Side-chain swaps in a minibinder against a Eubacteriales core-binding (CB) domain-containing protein

Target sequence: MRVETVTTPDGKTRYMLVGSDSEPVLPVMRFIKFKDNSGAARNSLRAYCQHLKLFFEFLEQEELDYRKINIDDMADFMRWLQNPTGI

Starting binder, 90 residues: MSLAERMKKLAKKYGYEDIEELTSNETKAKVVYAEKGEYDDVGFRFKTENGKIKVPLKFEGPGNKIEEIESTDEDEIIRKLDEIIKKYNQ

This is the structural model for those sequences.
Amino acid sequence: MRVETVTTPDGKTRYMLVGSDSEPVLPVMRFIKFKDNSGAARNSLRAYCQHLKLFFEFLEQEELDYRKINIDDMADFMRWLQNPTGI
Amino acid sequence: MSLAERMKKLAKKYGYEDIEELTSNETKAKVVYAEKGEYDDVGFRFKTENGKIKVPLKFEGPGNKIEEIESTDEDEIIRKLDEIIKKYNQ
Repeated sequence: MRVETVTTPDGKTRYMLVGSDSEPVLPVMRFIKFKDNSGAARNSLRAYCQHLKLFFEFLEQEELDYRKINIDDMADFMRWLQNPTGI
Repeated sequence: MSLAERMKKLAKKYGYEDIEELTSNETKAKVVYAEKGEYDDVGFRFKTENGKIKVPLKFEGPGNKIEEIESTDEDEIIRKLDEIIKKYNQ
């Protein structure tokens, strides 16, 4: 996955997460839009998008649906963050 | 009317709201993004390459569905998008 820089029609900078399918990750798009509209700074929007990239990479690796995550999945994610590549 | 505006109108027809158009700085592809309810979103990403318009269509909601339309004809693109969005929202 990768974070791309996008431009709104009024010329503002925002970020989107692009999946391994080269398509936008739409739940991240909704979240970043919400944070932008809530007055989050551009660097905060970038950081949110980079953190969500890690989360969605975990979901993709584990074949999980972000709408069906349980407490055990979140514990697995936190463990994964400590060693995301197994190195 | 631009293809992006036609896509926005199409999303409105099926009850999508909070519609945005974004342009990737890296690829120059456009994304028409629209929201419905708490989780049901759609994204129409498109760019013209070699005289062809490719539209990977992505839904978020019950069953993440990705479909792709490719045509040199904008009217065919919109007609096919209409069919897909209608079917997905049934």

The site on this CB domain-containing protein spans strands, loops and a helix. Binder strand 1 and the following loop pair with the target backbone at T5 and T7. The rest of the binder sheet covers the target's acidic loop (D21, E23) and a helix bearing hydrophobic L26 and M29 and basic R30 and K33, while binder loops reach target Y66 and R67. All structures and outcomes here are computed predictions, not assay results. Each mutant is compared with the incumbent, the best design so far, and all swaps are in the binder.

1. V42R, R45K and K58F replace a valine that grazes target L26 and the salt-bridge partners of target E23 and D21. The mutant is inferior by the score and is dropped. Binder K45 and F58 lie against target P24 and L26, respectively, and R42 finds no steady partner. Losing both bridges at once may contribute, as may the new charge at 42.

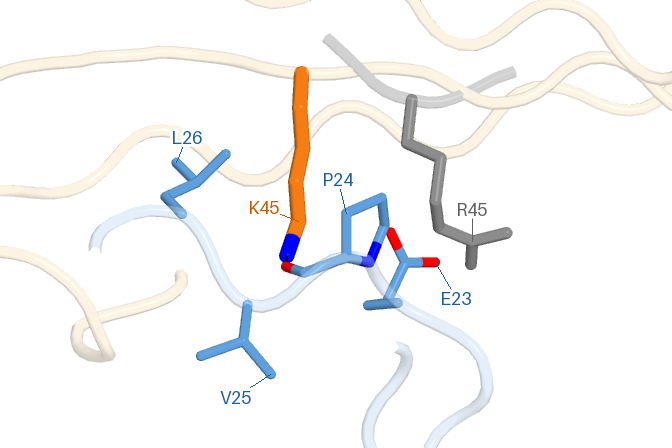
R45K near target E23, P24 and L26, with the old binder laid onto the new pose (old side chain gray, new orange, target residues blue). Each close-up shows one of several predicted models, with close polar atoms joined by dashes; the text counts only contacts that most of the models share.

2. V42I enlarges the valine at the edge of target L26, and K52I replaces a strand 4 lysine with no steady target contact. Predicted binding is essentially unchanged, so the starting design stays. Neither isoleucine adds packing against the target, which probably explains the result.

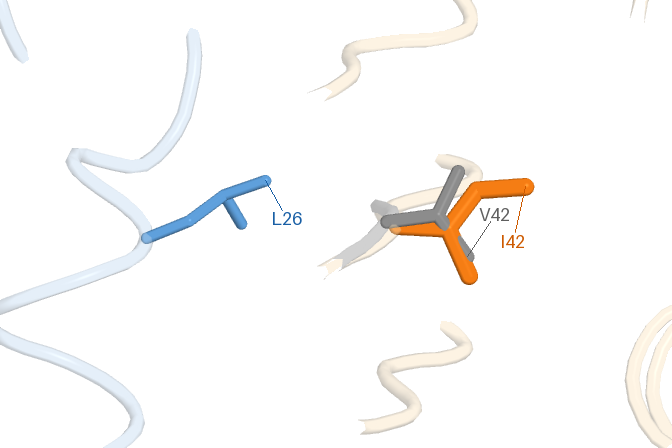
V42I beside target L26.

3. E21R, E38D and N64V alter residues that only brush the target, at T7 to P9, R30 and R67, respectively. The modelled interface deteriorates, and the swaps are discarded. Binder R21 rests on target P9, but its neighbors suffer: E20 loses its salt bridge to target R14, and L22 leaves target M29. A positive charge here may unsettle strand 1, although it is not tested alone.

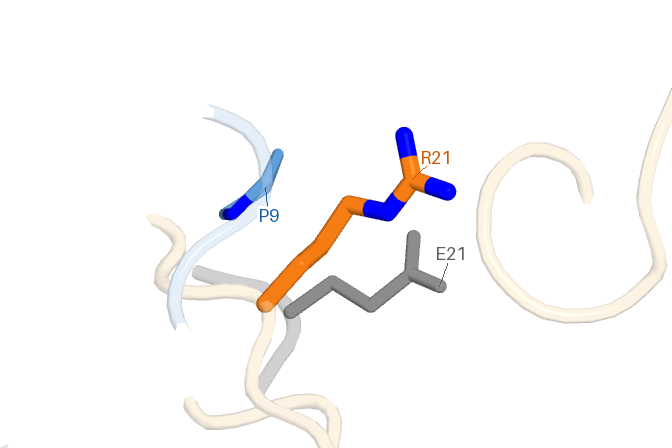
E21R beside target P9.

4. E20W and R45N replace the residues that form salt bridges with target R14 and E23. The mutant ties with the incumbent and is not kept. Binder W20 spreads over target R14, M29 and K33, while N45 hydrogen-bonds to target E23 and touches P24. These contacts may offset the lost charge pairs.

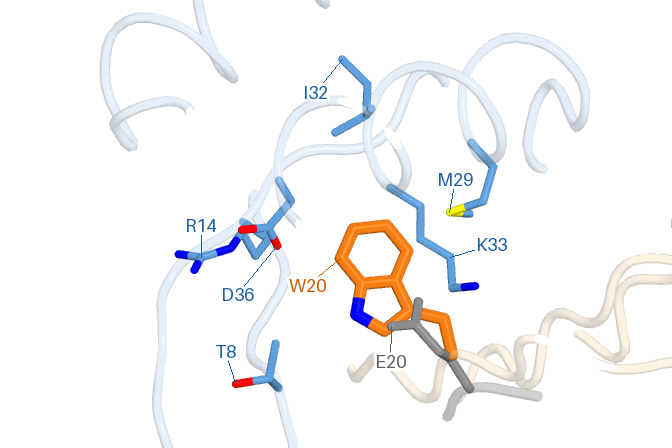
E20W among target R14, M29 and K33.

5. E20Q alters the partner of target R14 and K33, K36P a strand 2 residue skimming target R30, and Y39V a loop residue lying on target Y66 and R67. This mutant is far inferior by the score and is rejected. It cannot be placed reliably on the target, so its contacts are unknown. Proline lacks a backbone NH and may disrupt the strand, but the other swaps could share the blame.

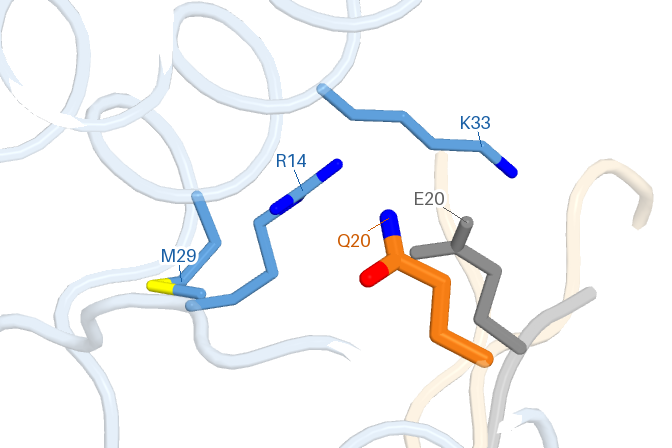
E20Q with target R14, M29 and K33.

6. N25K changes a loop residue that pairs with the backbone of target T5 and hydrogen-bonds to T7, while E60Q neutralizes a glutamate against target L26 and P27. The pair is predicted to improve binding and enters the incumbent. Binder K25 keeps the backbone pairing but loses the bond to T7, and Q60 contacts target E23 and L26. Both swaps make the binder more positive, which may suit the target's acidic E4, D21 and E23.

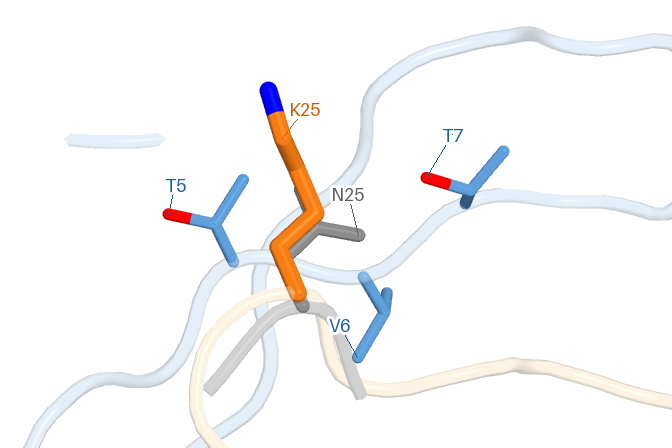
N25K alongside target T5, V6 and T7.

7. E21K and P62K change residues in marginal contact with target T7 to P9 and R67, and G37E replaces a glycine whose backbone bonds to target R30. Binding is predicted to weaken, so the incumbent stands. Binder K21 meets target P9, E37 retains the backbone bond, and K62 has no lasting contact. A basic residue at 21 again accompanies a setback, but the contacts identify no clear cause.

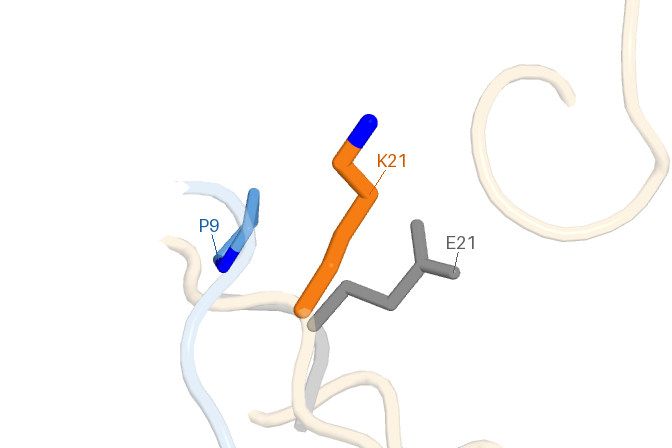
E21K beside target P9.

8. K25E and E26Q alter two loop residues bonded to target T5, the second lying close to the like charge of target E4. These swaps are predicted to impair binding and are dropped. Binder E25 regains the hydrogen bond to target T7, while Q26 keeps its bond to the backbone of target T5 but loses the one to its side chain. That loss, or an acid at 25, may outweigh any relief of repulsion.

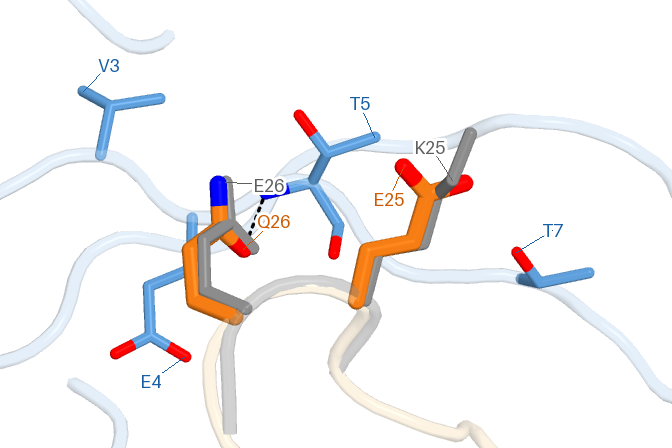
K25E and E26Q near target E4, T5 and T7.

9. G43A adds a methyl group where strand 3 scarcely reaches target L26, P56V replaces a strand 4 proline now lacking steady contact, and P62K alters a loop grazing target R67. The modelled interface improves, and all three are carried forward. Binder A43 packs against target L26 and V56 against target E23, while K62 remains peripheral. Closer packing and a sheet steadied by replacing glycine and proline are plausible reasons, though no swap is isolated.

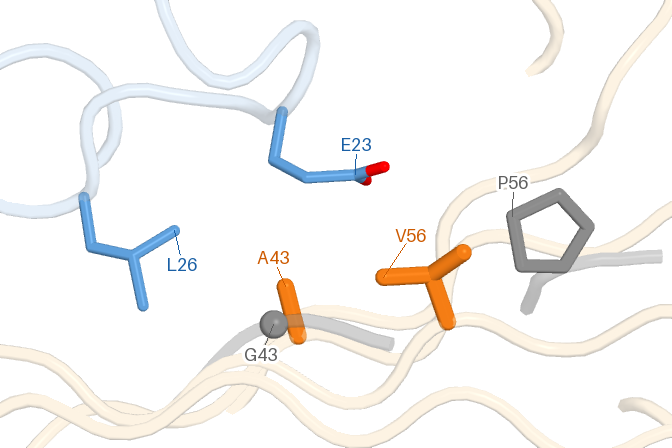
G43A and P56V with target L26 and E23.

10. I19V shortens a loop residue in slight contact with target K33, while D75N and K86R alter helix 2, outside the interface. The mutant is comparable by the score and is set aside. Contacts are unchanged, as expected of such peripheral positions.

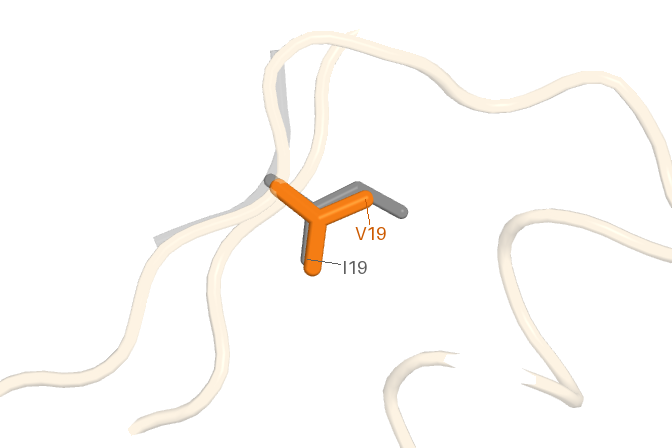
I19V, with no target residue close enough to draw.

11. V31I enlarges a strand 2 valine seated on target M16 and P24, and V42I enlarges the one bordering target L26. The modelled interface neither improves nor deteriorates, leaving the incumbent in place. Binder I31 holds target M16 but no longer P24, and I42 remains marginal, so extra bulk seems to offer little.

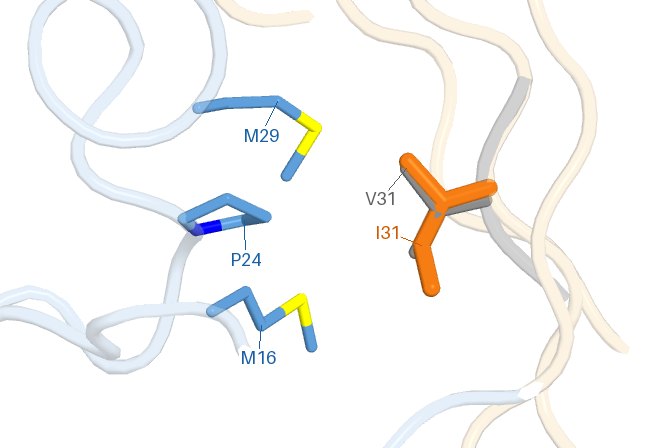
V31I near target M16, P24 and M29.

12. Y39T removes a ring resting on target R67, while A34G and F46Y change strand residues without steady target contacts. Predicted binding stays level, and none is retained. Binder T39 only skims target R30 and Y66, suggesting that the ring is dispensable.

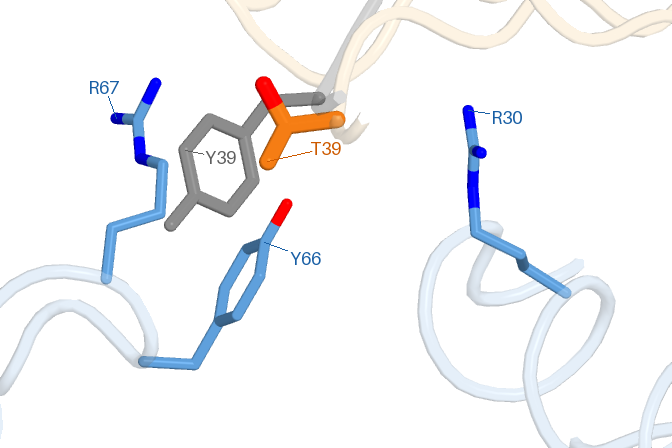
Y39T near target R30, Y66 and R67.

13. Y39T, again removing the ring from target R67, joins K58A, which truncates a lysine that bridges to target D21 and contacts E23 and the P24 backbone. The mutant is predicted to bind about as tightly as the incumbent, which stays. Binder T39 just reaches target R30, A58 contacts target L26, and A43 gains target P24. The new nonpolar packing may compensate for the missing bridge.

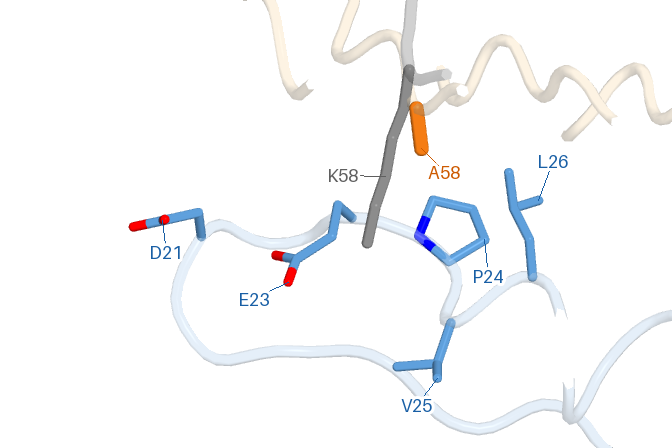
K58A near target D21, E23, P24 and L26.

14. L22M replaces a leucine nestled among target V6, T8 and M29, D40P a strand 3 residue grazing target R30, and R45A the salt-bridge partner of target E23. The modelled interface deteriorates sharply, and the mutant is rejected. Binder M22 loses target T8, P40 has no steady contact, and A45 hardly reaches target P24. Binder K58 also loses its bridge to target D21. Proline may distort the strand, but poorer packing and the loss of both bridges are also candidates.

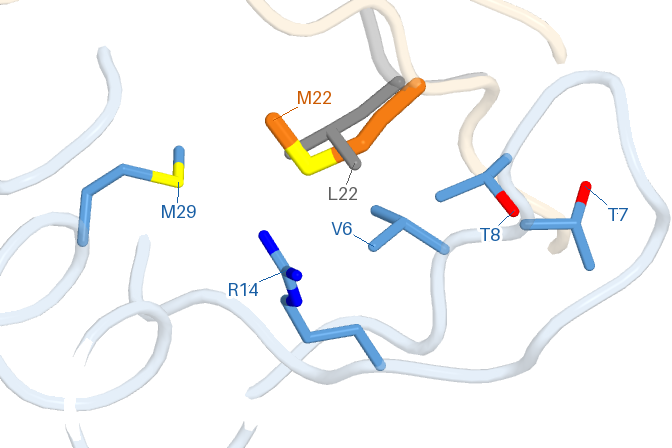
L22M among target V6, T8 and M29.

15. V42I, at the fringe of target L26, is paired with K65L at a strand 5 position with no regular target partner. The mutant is about equal by the score and is not adopted. Binder I42 stays marginal and L65 stays clear of the target, so the added hydrophobic surface apparently goes unused.

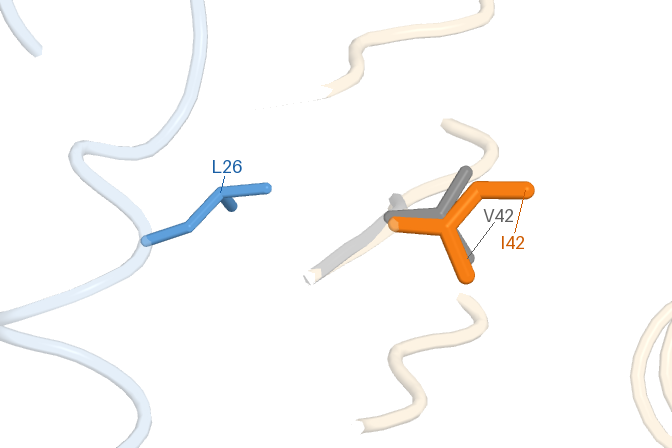
V42I next to target L26.

16. D18E lengthens a loop residue whose backbone bonds to target K33, and E21V replaces the glutamate brushing target T7 to P9. Predicted binding is much the same, and the incumbent remains. Binder E18 adds a salt bridge to target K33, while V21 stays peripheral. The bridge may add little because binder E35 already pairs with that lysine.

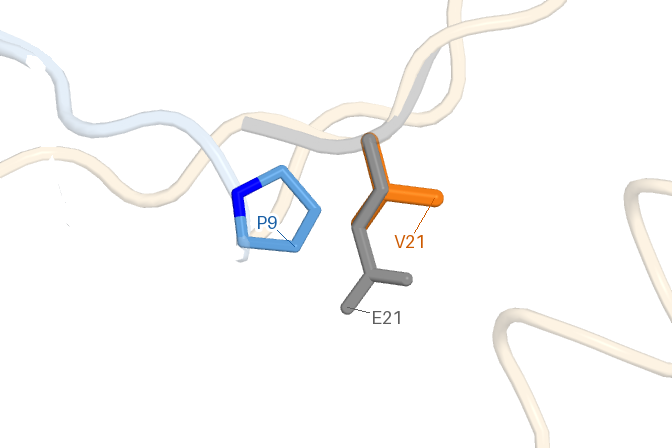
E21V beside target P9.

The best design is mutant 9, which carries N25K, G43A, P56V, E60Q and P62K. It is far superior to the start by the score, and its interface is predicted with confidence.

Final sequence: MSLAERMKKLAKKYGYEDIEELTSKETKAKVVYAEKGEYDDVAFRFKTENGKIKVVLKFQGKGNKIEEIESTDEDEIIRKLDEIIKKYNQ

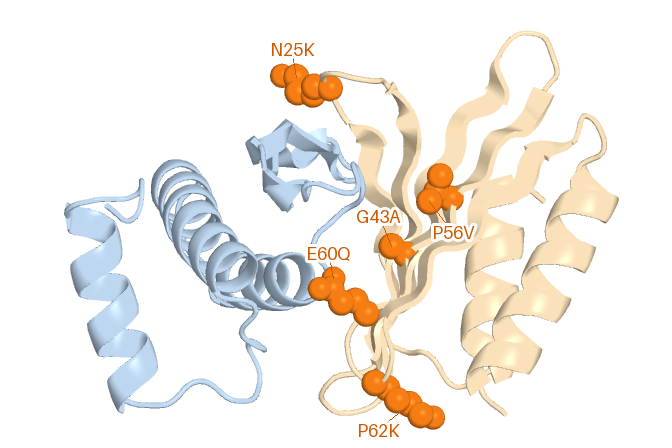
The final complex, with the target pale blue, the binder pale orange and side chains that differ from the start as orange spheres.

The predictions favor a binder that pairs its backbone at 23 and 25 with target T7 and T5 and covers the nonpolar patch. In the best design, binder L22 lies on target V6, T8 and M29, V31 on target M16 and P24, and Y33 on target L26, M29 and R30. Binder acids E20, E35 and D41 meet the target's basic R14, R30 and K33. Positions 23, 33, 35 and 41 are never varied, so their roles are inferred from contacts alone.

The favored swaps come in groups: lysine at 25 with neutral glutamine at 60, and compact nonpolar residues at 43 and 56 with a peripheral lysine at 62. Binder R45 and K58 complement the target's acidic loop. Either bridge can be lost in some combinations, but mutants lacking both are predicted to bind more weakly. The predictions also disfavor combinations with proline at strand positions 36 or 40, a basic residue at 21, or K25E with E26Q, and they give no reward for isoleucine at 31 or 42.